Substitutions in a minibinder against a Nocardia phosphatase domain

The target is a PPM-type phosphatase domain-containing protein from Nocardia.

Target sequence: MVSEPPRPRSMSTSRTATIPAERPAARLAPFIPENTLMDLLPPFTIASASLIGARSVNQDAFSWAIHGDPTSTGYLVAAVADGMGSRPGSELVARAAVDAAVTIGAALEYQSDPVHLIHLAGVAVGAFAEYAQRKDIFYAFADGENNPDTTLVVATIGHDREVQIGWIGDSRAYLRITDGRLIPLTHDHNLGHIGHPHVLTRTLRHLDEGPEHAAWHPSRRREFTPRQILLTTDGIHDVLTDEVIAYALSTARTPGRAVAWLTQWAVRAAGTHADNATAVLITIADNLSGSPAPRTRLPRVDCRGPRTNW

Starting binder sequence: VEVTDEHISVMVEEFAEIALAVRKEVADEDDEDESEEERLERLLRRLYRRFLDWLINAMPPVLQ

Here is the predicted structure of the unmutated complex.
């Protein structure tokens, strides 16, 4: 139960998700500067929330856009980034990353490979950083130490419920299927296996190993059909367990309440140490009917993606 | 000069236009011996050069 949450600064990134004016099916997210955003874009509902927590700057960013006619056919591209580094500028890098990935992803005439979008976002950020350094525009991009950087997670989903995820860093994607289970689609790129989970091994500016890919193909069975995709920064999932996250998604009466609960619960639980906390939730209309699926283990799921393991 | 939200928006719009153009050029340059990874690398390198050139040579009037 949520009481008296602080108002989020959740809109800093949606204004920069520029959709070319000539794209007939593109739709910009509306600004609601005081509250959680929820957009009805059938068959999709997009809800987002971002709280600064106990930091002086919100370095998280998110963006989304739709290609195609949202009332007939199309696909959605969404991205979340966690700006990192102790120096100013990471909030700009995170925003440039999500905006570049989403703008290009929505401009393509097909549901694009989110790993490809991450590579393109890396070029945008890298070239901008070199330009800024050459022009001495601001010392936030000063050489060597703690250069601005970011994580990036990108999701695409078609009206046929083909889900693709690309990621680099420790921002996450979860899939909730029709039988209610919450399935992590990503794993963190960090040194957690040797006790240093706050040390990232891959970031957008450090692509040695590159981004990874996961896919969830259209369900062969109704109980495995994608219903929701949740993108989070570590301000959410380092504080809330997967069980608490699943509870919010299953219990909240609207997607907007779900993301509001997740961000507010994470910030309250972390208290004076609260990180920036961001959640983006894509809900796909449930037009399936039939008997409720019994609670069973996942017997066999065809989760093969082109270049990922589940 | 401080980087603003407007600077990021203009930059991203141009980046997207350049990226789509370069992507088409690379696709039209058929090369059977090139792996998908090699084609991606060629695309990213060309995109980097063109976008950086645009930033250096064309961006200043917009950012000033």
């Amino acid at each position: 139960m949520v009481s008296e949450p602080p108002r989020p600064r959740s809109m800093s990134t949606s204004r920069t998700a520029t959709i070319p004016a000539e794209r007939p099916a593109a739709r910009l997210a509306p600004f609601i500067p005081e509250n959680t955003l929820m957009d009805l874009l059938p068959p999709f509902t997009i809800a987002s929330a971002s709280l600064i927590g106990a930091r002086s700057v919100n370095q998280d960013a998110f963006s989304w856009a739709i290609h195609g006619d949202p009332t007939s056919t199309g696909y959605l591209v969404a991205a979340v980034a966690d700006g990192m580094g102790s120096r100013p500028g990471s909030e700009l890098v995170a925003r440039a990353a999500v905006d570049a990935a989403v703008t290009i992803g929505a401009a393509l005439e097909y549901q694009s490979d989110p790993v490809h979008l991450i590579h393109l976002a890396g070029v945008a950020v890298g070239a901008f950083a070199e330009y800024a350094q050459r022009k001495d525009i601001f010392y936030a991009f000063a050489d060597g130490e703690n250069n601005p950087d970011t994580t990036l997670v990108v999701a695409t989903i078609g009206h046929d419920r083909e889900v693709q995820i690309g990621w680099i860093g420790d921002s996450r994607a979860y899939l909730r299927i029709t039988d209610g289970r919450l399935i992590p689609l990503t794993h963190d790129h960090n040194l957690g296996h040797i006790g240093h989970p706050h040390v990232l091994t891959r970031t957008l500016r450090h692509l040695d190993e590159g981004p990874e890919h996961a896919a969830w193909h259209p369900s062969r069975r109704r109980e495995f059909t994608p219903r929701q995709i949740l993108l989070t920064t570590d301000g959410i999932h380092d504080v809330l367990t997967d069980e608490v996250i699943a509870y919010a998604l299953s219990t909240a009466r609207t997607p907007g309440r779900a993301v509001a609960w997740l961000t507010q619960w994470a910030v309250r639980a972390a208290g004076t140490h609260a990180d920036n906390a961001t959640a983006v939730l894509i809900t796909i209309a449930d037009n399936l009917s039939g008997s409720p699926a019994p609670r069973t283990r996942l017997p066999r799921v065809d989760c093969r993606g082109p270049r990922t393991n589940w | 000069v401080e980087v603003t939200d407007e600077h990021i928006s203009v930059m991203v719009e141009e980046f997207a236009e350049i990226a789509l153009a370069v992507r088409k050029e690379v696709a039209d340059e058929d090369d059977e011996d090139e792996s998908e990874e090699e084609r991606l690398e060629r695309l990213l390198r060309r995109l980097y050069r063109r976008f950086l050139d645009w930033l250096i040579n064309a961006m200043p009037p917009v950012l000033q």

Every structure and outcome here is a computed prediction, with nothing measured in a laboratory.

What does Asp5Phe/Phe15Tyr/Arg23Leu do to the starting binder? Predicted affinity is higher, and this variant becomes the parent, the design that receives further substitutions until another surpasses it. Asp5 has no lasting contact, whereas Phe5 lies against target Glu91, Leu92 and Arg95, plausibly covering their nonpolar portions. Tyr15 stays in the same hydrophobic pocket and adds a hydrogen bond to the backbone of target Leu120. Leu23 gives up the arginine's hydrogen bond to target Tyr110, and the binder shifts. No substitution can be credited alone.

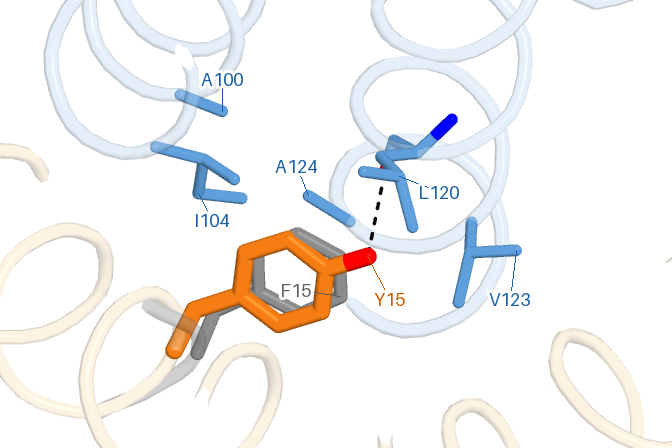
Phe15Tyr, with the old side chain gray, the new one orange, and target Ala100, Ile104, Leu120, Val123 and Ala124 blue. The close-ups each come from a single predicted structure, whose polar contacts are dashed; a bond that most other predictions lack is treated as absent in the text.

How does Phe5Met/Leu40Asn/Leu55Phe compare with this parent? Its predicted affinity is much lower. Met5 loses target Glu91, Asn40 loses target His119, and Phe55 loses target Ala127. Thinner packing along both binder helices is the likely cause.

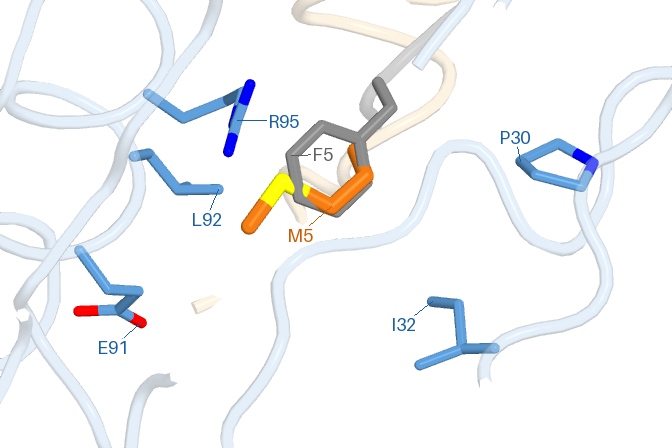
Phe5Met beside target Glu91, Leu92 and Arg95.

What follows from Leu40Ser/Leu55Phe/Pro61Met? Predicted affinity is lower. Ser40 trades target His119 for Trp310, Phe55 keeps the leucine's partners, and position 61 remains off the interface. Binder Leu52 and Ile56 lose target Tyr131 and Arg134, respectively, which may contribute.

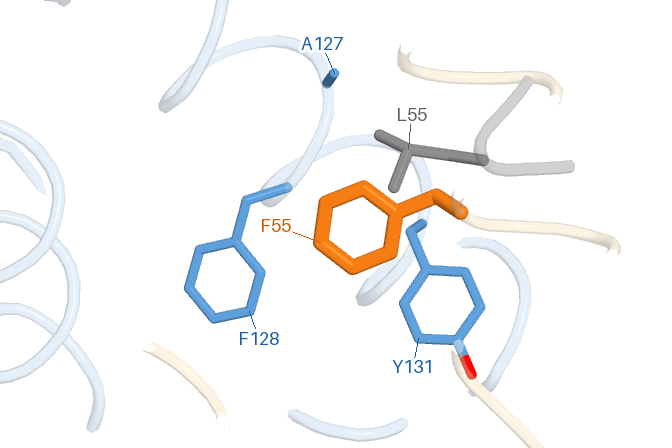
Leu55Phe with target Ala127, Phe128 and Tyr131.

How does Tyr15Asp/Leu52Ile/Leu55Tyr fare? Predicted affinity is far lower, and the binder cannot be placed reliably. In the parent, Tyr15 sits among target Ala100, Ile104, Leu120, Val123 and Ala124. Burying a short, charged aspartate there would probably be costly, although the other substitutions may share the blame.

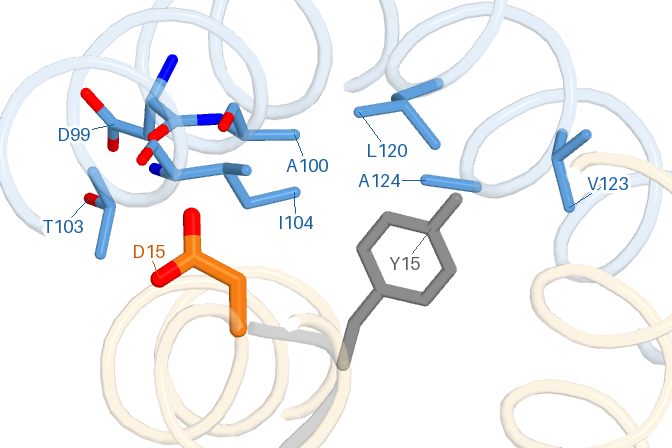
Tyr15Asp, overlaid on the parent's pose, among target Ala100, Ile104, Leu120 and Val123.

What is the effect of Met11Val/Leu44Asn/Val62Ile? Predicted affinity is about the same, so the parent stays. Val11 still meets target Phe128, Asn44 keeps target Val123 while losing His119, and position 62 stays clear. Binder Leu40 also leaves target His119, suggesting that this histidine is a dispensable partner.

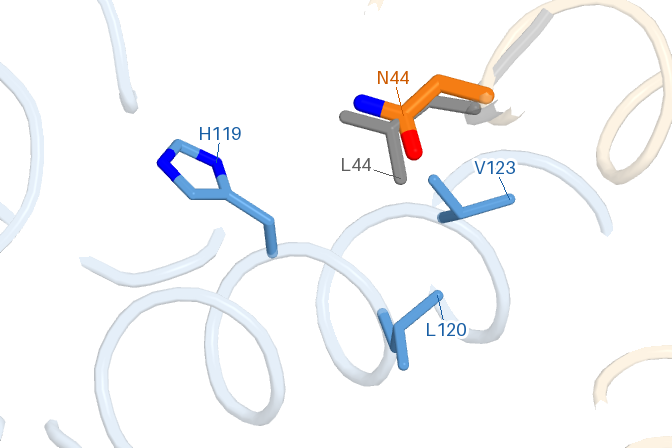
Leu44Asn near target His119, Leu120 and Val123.

And Leu20Ala/Glu41Gly/Leu44Asn? Here predicted affinity is lower. Asn44 behaves as in the previous variant, which points toward the other substitutions. The short Ala20 loses the leucine's contacts with target Ala107 and Leu108. Position 41 has no lasting contact either way, but glycine may destabilize the binder's second helix.

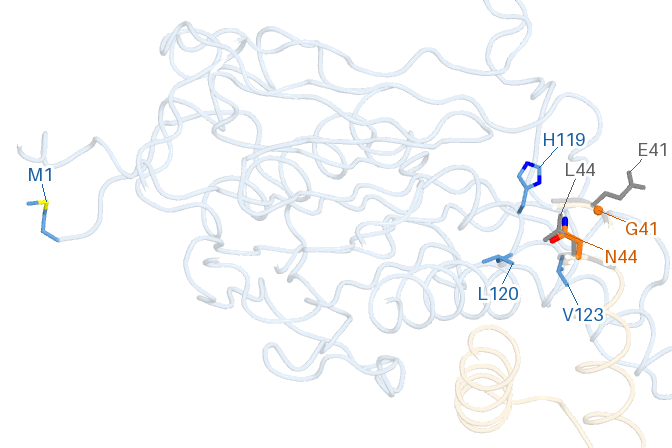
Leu44Asn and Glu41Gly with target His119, Leu120 and Val123.

Where does Glu2Lys/Tyr15Phe/Leu43Met leave predicted affinity? It is essentially unchanged. Phe15 fills the same pocket without the hydrogen bond to target Leu120, so the ring seems to matter more than the hydroxyl. Met43 settles against that target leucine, which Leu43 only grazes, and could offer some compensation. Position 2 remains off the interface.

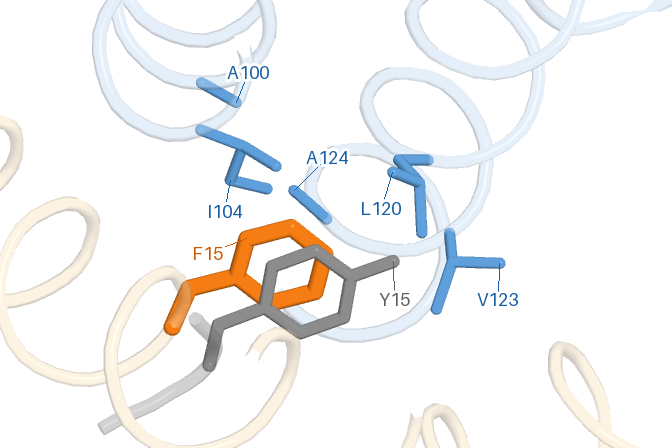
Tyr15Phe among target Ala100, Ile104, Leu120, Val123 and Ala124.

What happens with Leu40Ile/Glu41Tyr/Leu55Tyr? Predicted affinity stays about level. Ile40 meets target His116 in place of His119, Tyr41 finds no partner, and Tyr55 retains target Ala127, Phe128 and Tyr131. The binder shifts, gaining contacts with target Trp310 but losing others, including the hydrogen bond to target Glu130. These changes may cancel out.

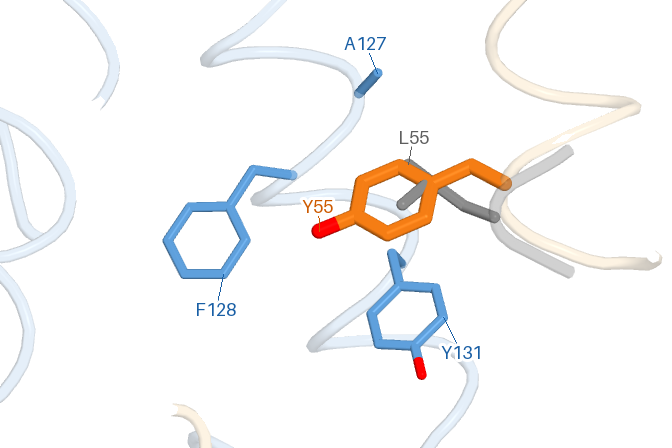
Leu55Tyr beside target Ala127, Phe128 and Tyr131.

How does the binder respond to Ile8Trp/Tyr15Leu/Leu55Tyr? Its predicted affinity is much lower. Leu15 holds none of the tyrosine's pocket contacts, and the bulky Trp8 exchanges target Leu92 for Asp99 as the binder moves. Tyr55 adds a hydrogen bond to the backbone of target Ala124. Since the preceding variant tolerates Tyr55, positions 8 and 15 are the likelier causes.

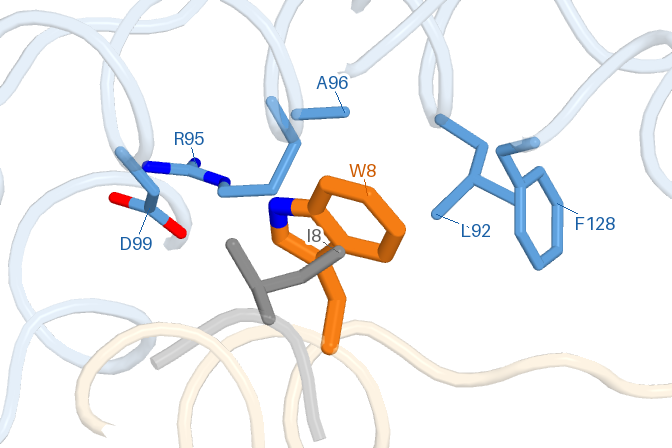
Ile8Trp with target Leu92, Arg95, Ala96, Asp99 and Phe128.

What about Ile8Tyr/Tyr15Val/Leu55Met? Predicted affinity is again far lower. Val15 touches target Ala100, Thr103 and Ile104 but no longer reaches Leu120, Val123 or Ala124, so it appears too short to span the pocket. The binder also shifts, with Tyr8 losing target Arg95 and Phe5 losing target Glu91. Met55 keeps the leucine's partners.

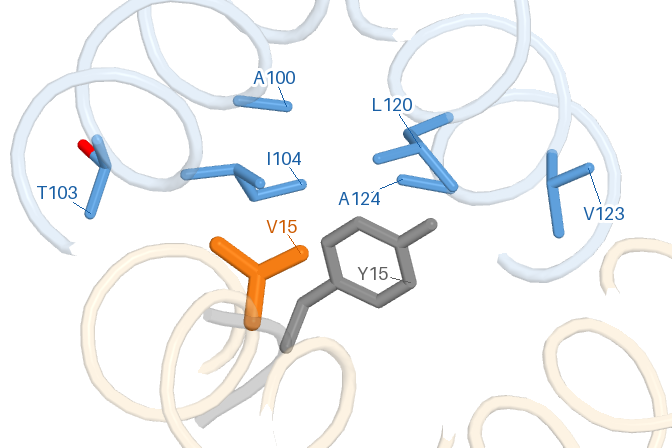
Tyr15Val among target Ala100, Thr103, Ile104, Leu120, Val123 and Ala124.

What comes of Tyr15Phe/Ile18Leu/Leu43Met? There is no appreciable change in predicted affinity. Neither residue at position 18 engages the target. As before, Phe15 preserves the pocket contacts without the hydrogen bond and Met43 rests on target Leu120, reinforcing the inference that either ring serves.

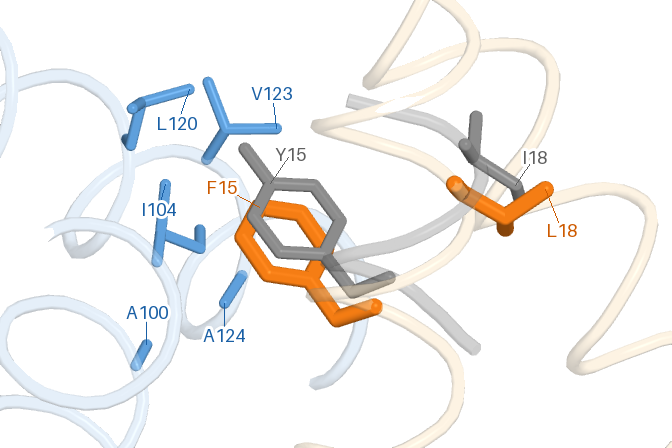
Tyr15Phe and Ile18Leu with target Ala100, Ile104, Leu120 and Val123.

How does Phe5Leu/Tyr48Arg/Leu55Val turn out? The variant has much lower predicted affinity. Leu5 retains only target Leu92, and Val55 only target Tyr131. Arg48 forms a salt bridge with target Glu130 but loses the tyrosine's contacts with target Gly126 and Ala127. The new charge pair apparently cannot make up for so much lost packing.

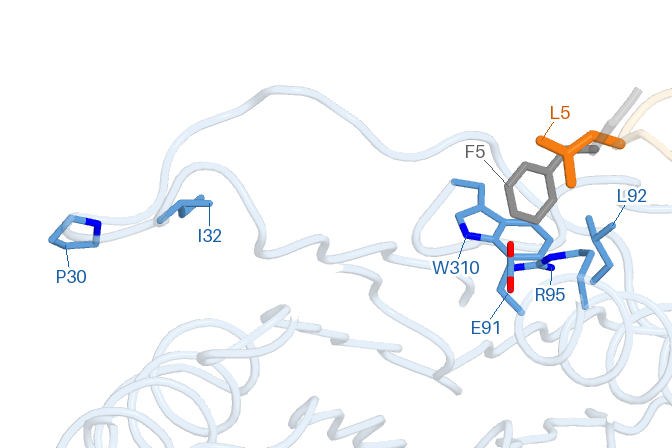
Phe5Leu near target Glu91, Leu92 and Arg95.

What does Val1Trp/Val3Tyr/Gln64Ile do at the binder's ends? It gives lower predicted affinity. Val3 nestles against target Leu92, Phe128 and Phe138, whereas none of the new side chains makes a lasting contact. The loop's hold on that hydrophobic patch may depend on a compact residue.

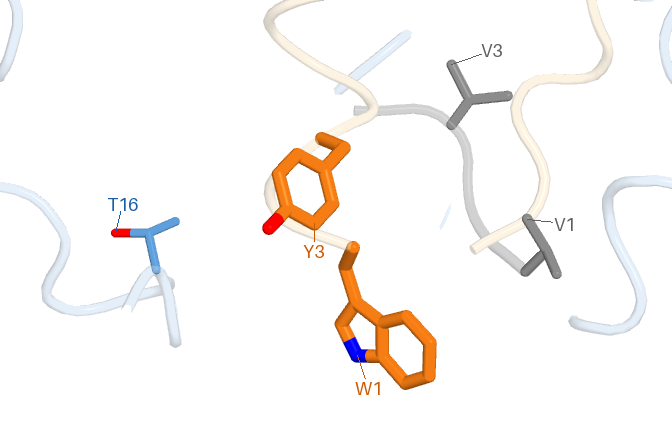
Val3Tyr and Val1Trp, with the parent overlaid on the variant's pose, near target Thr16.

What is the outcome of Tyr15Phe/Ile56Met/Met59Phe? Predicted affinity is higher, and this variant becomes the parent. Where Ile56 touches only target Arg134, the longer, flexible Met56 also reaches target Tyr131 and Lys135. Phe59 keeps target Tyr131 and adds Phe128, bringing aromatic rings together. Tyr15Phe, which again drops the hydrogen bond, appears in earlier neutral variants, so the gain probably comes from position 56, position 59 or both.

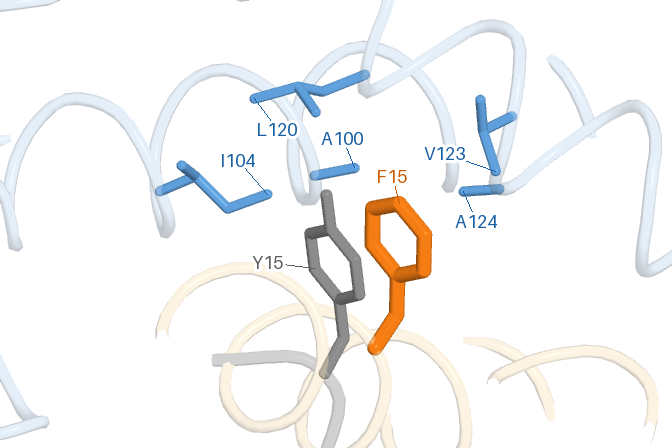
Tyr15Phe beside target Ala100, Ile104, Leu120, Val123 and Ala124.

How does this parent take Phe15Gln/Ala27Val/Arg39Gln? Predicted affinity is far lower, and no dependable arrangement of the complex emerges. In the parent, Ala27 is off the interface and Arg39 touches target Trp310. The likeliest cause is polar glutamine replacing the ring in the hydrophobic pocket, though there are no new contacts to confirm it.

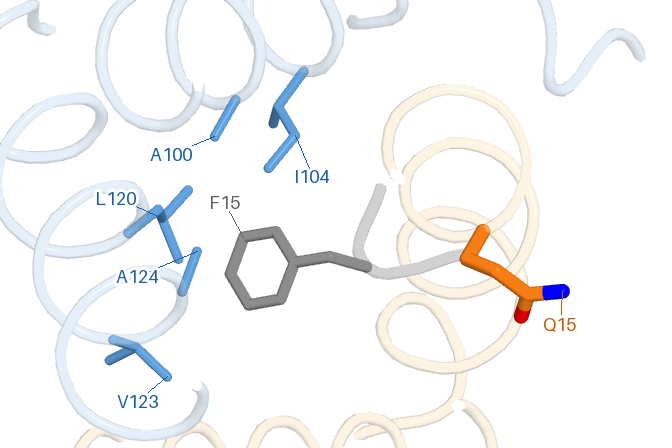
Phe15Gln, overlaid on the parent's pose, among target Ala100, Ile104, Leu120 and Val123.

What results from Arg39Lys/Leu43Gln/Tyr48Lys? Predicted affinity is comparable, and the parent is retained. Lys39 loses target Trp310, while Gln43 gains a hydrogen bond to target His116. Lys48 gives up target Gly126 and Ala127 but keeps Val123 and forms a salt bridge with Glu130. Polar interactions seem able to stand in for some packing here.

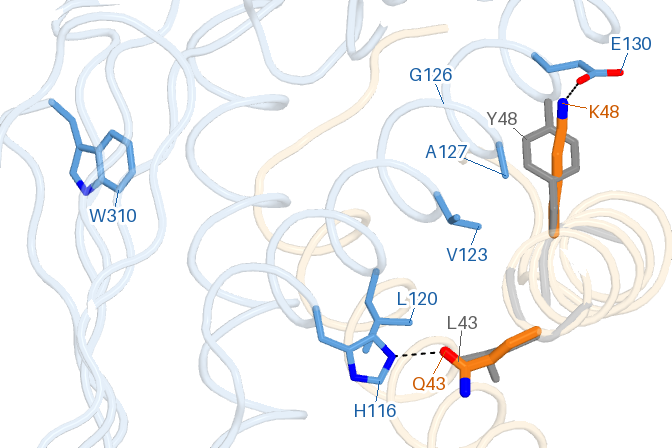
Tyr48Lys and Leu43Gln with target His116, Val123, Glu130 and Trp310.

Where does Val3Ile/Ile8Arg/Val12Arg lead? Predicted affinity is much lower, and the binder's placement is uncertain. The parent's Val3 touches target Leu92 and Phe128, while its Ile8 and Val12 lie along target Leu92, Arg95, Ala96 and Asp99. Long, charged arginines probably fit poorly against this closely packed helix and may be repelled by target Arg95.

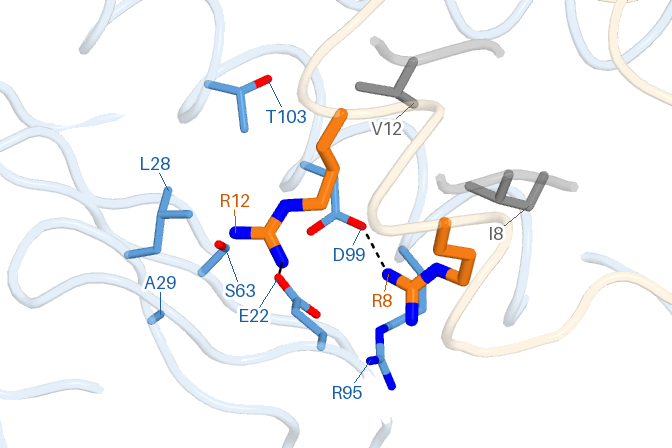
Val12Arg and Ile8Arg with target Arg95, Asp99 and Thr103.

The best design overall carries Asp5Phe/Arg23Leu/Ile56Met/Met59Phe, with position 15 back at its original phenylalanine. Its predicted affinity is higher than the starting binder's, and its interface is modelled with confidence.

Final binder sequence: VEVTFEHISVMVEEFAEIALAVLKEVADEDDEDESEEERLERLLRRLYRRFLDWLMNAFPPVLQ

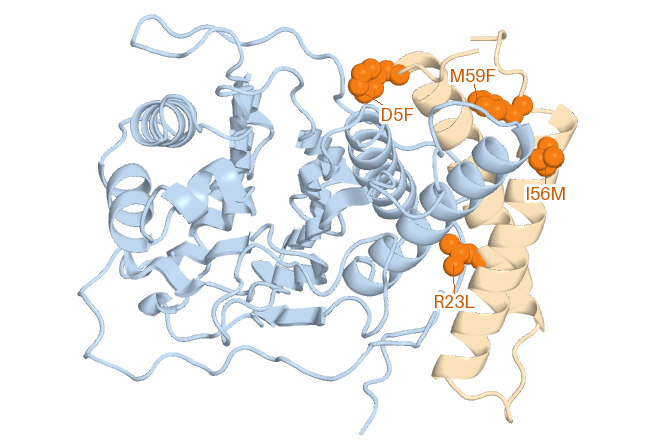
The whole final complex, with the target pale blue, the binder pale orange and side chains that differ from the start as orange spheres.

The predictions favor a largely hydrophobic binder face built around phenylalanine or tyrosine at position 15, in the pocket formed by target Ala100, Ile104, Leu120, Val123 and Ala124. Nearer the binder's amino terminus, they favor a compact valine at 3, phenylalanine at 5 against target Glu91, Leu92 and Arg95, and aliphatic residues at 8 and 12. Leucine at 20 covers target Ala107 and Leu108, while binder Leu55, Met56 and Phe59 suit the surface around target Phe128 and Tyr131. Position 48 accepts tyrosine or lysine opposite target Glu130, and positions 43 and 44 can tolerate polar side chains.

Because the substitutions come in groups, each preference is an inference. With that caution, the predictions argue against nonaromatic residues at 15, large rings at 8, arginines at 8 and 12, losing the ring at 5, tyrosine at 3, and shorter side chains at 20 or 55.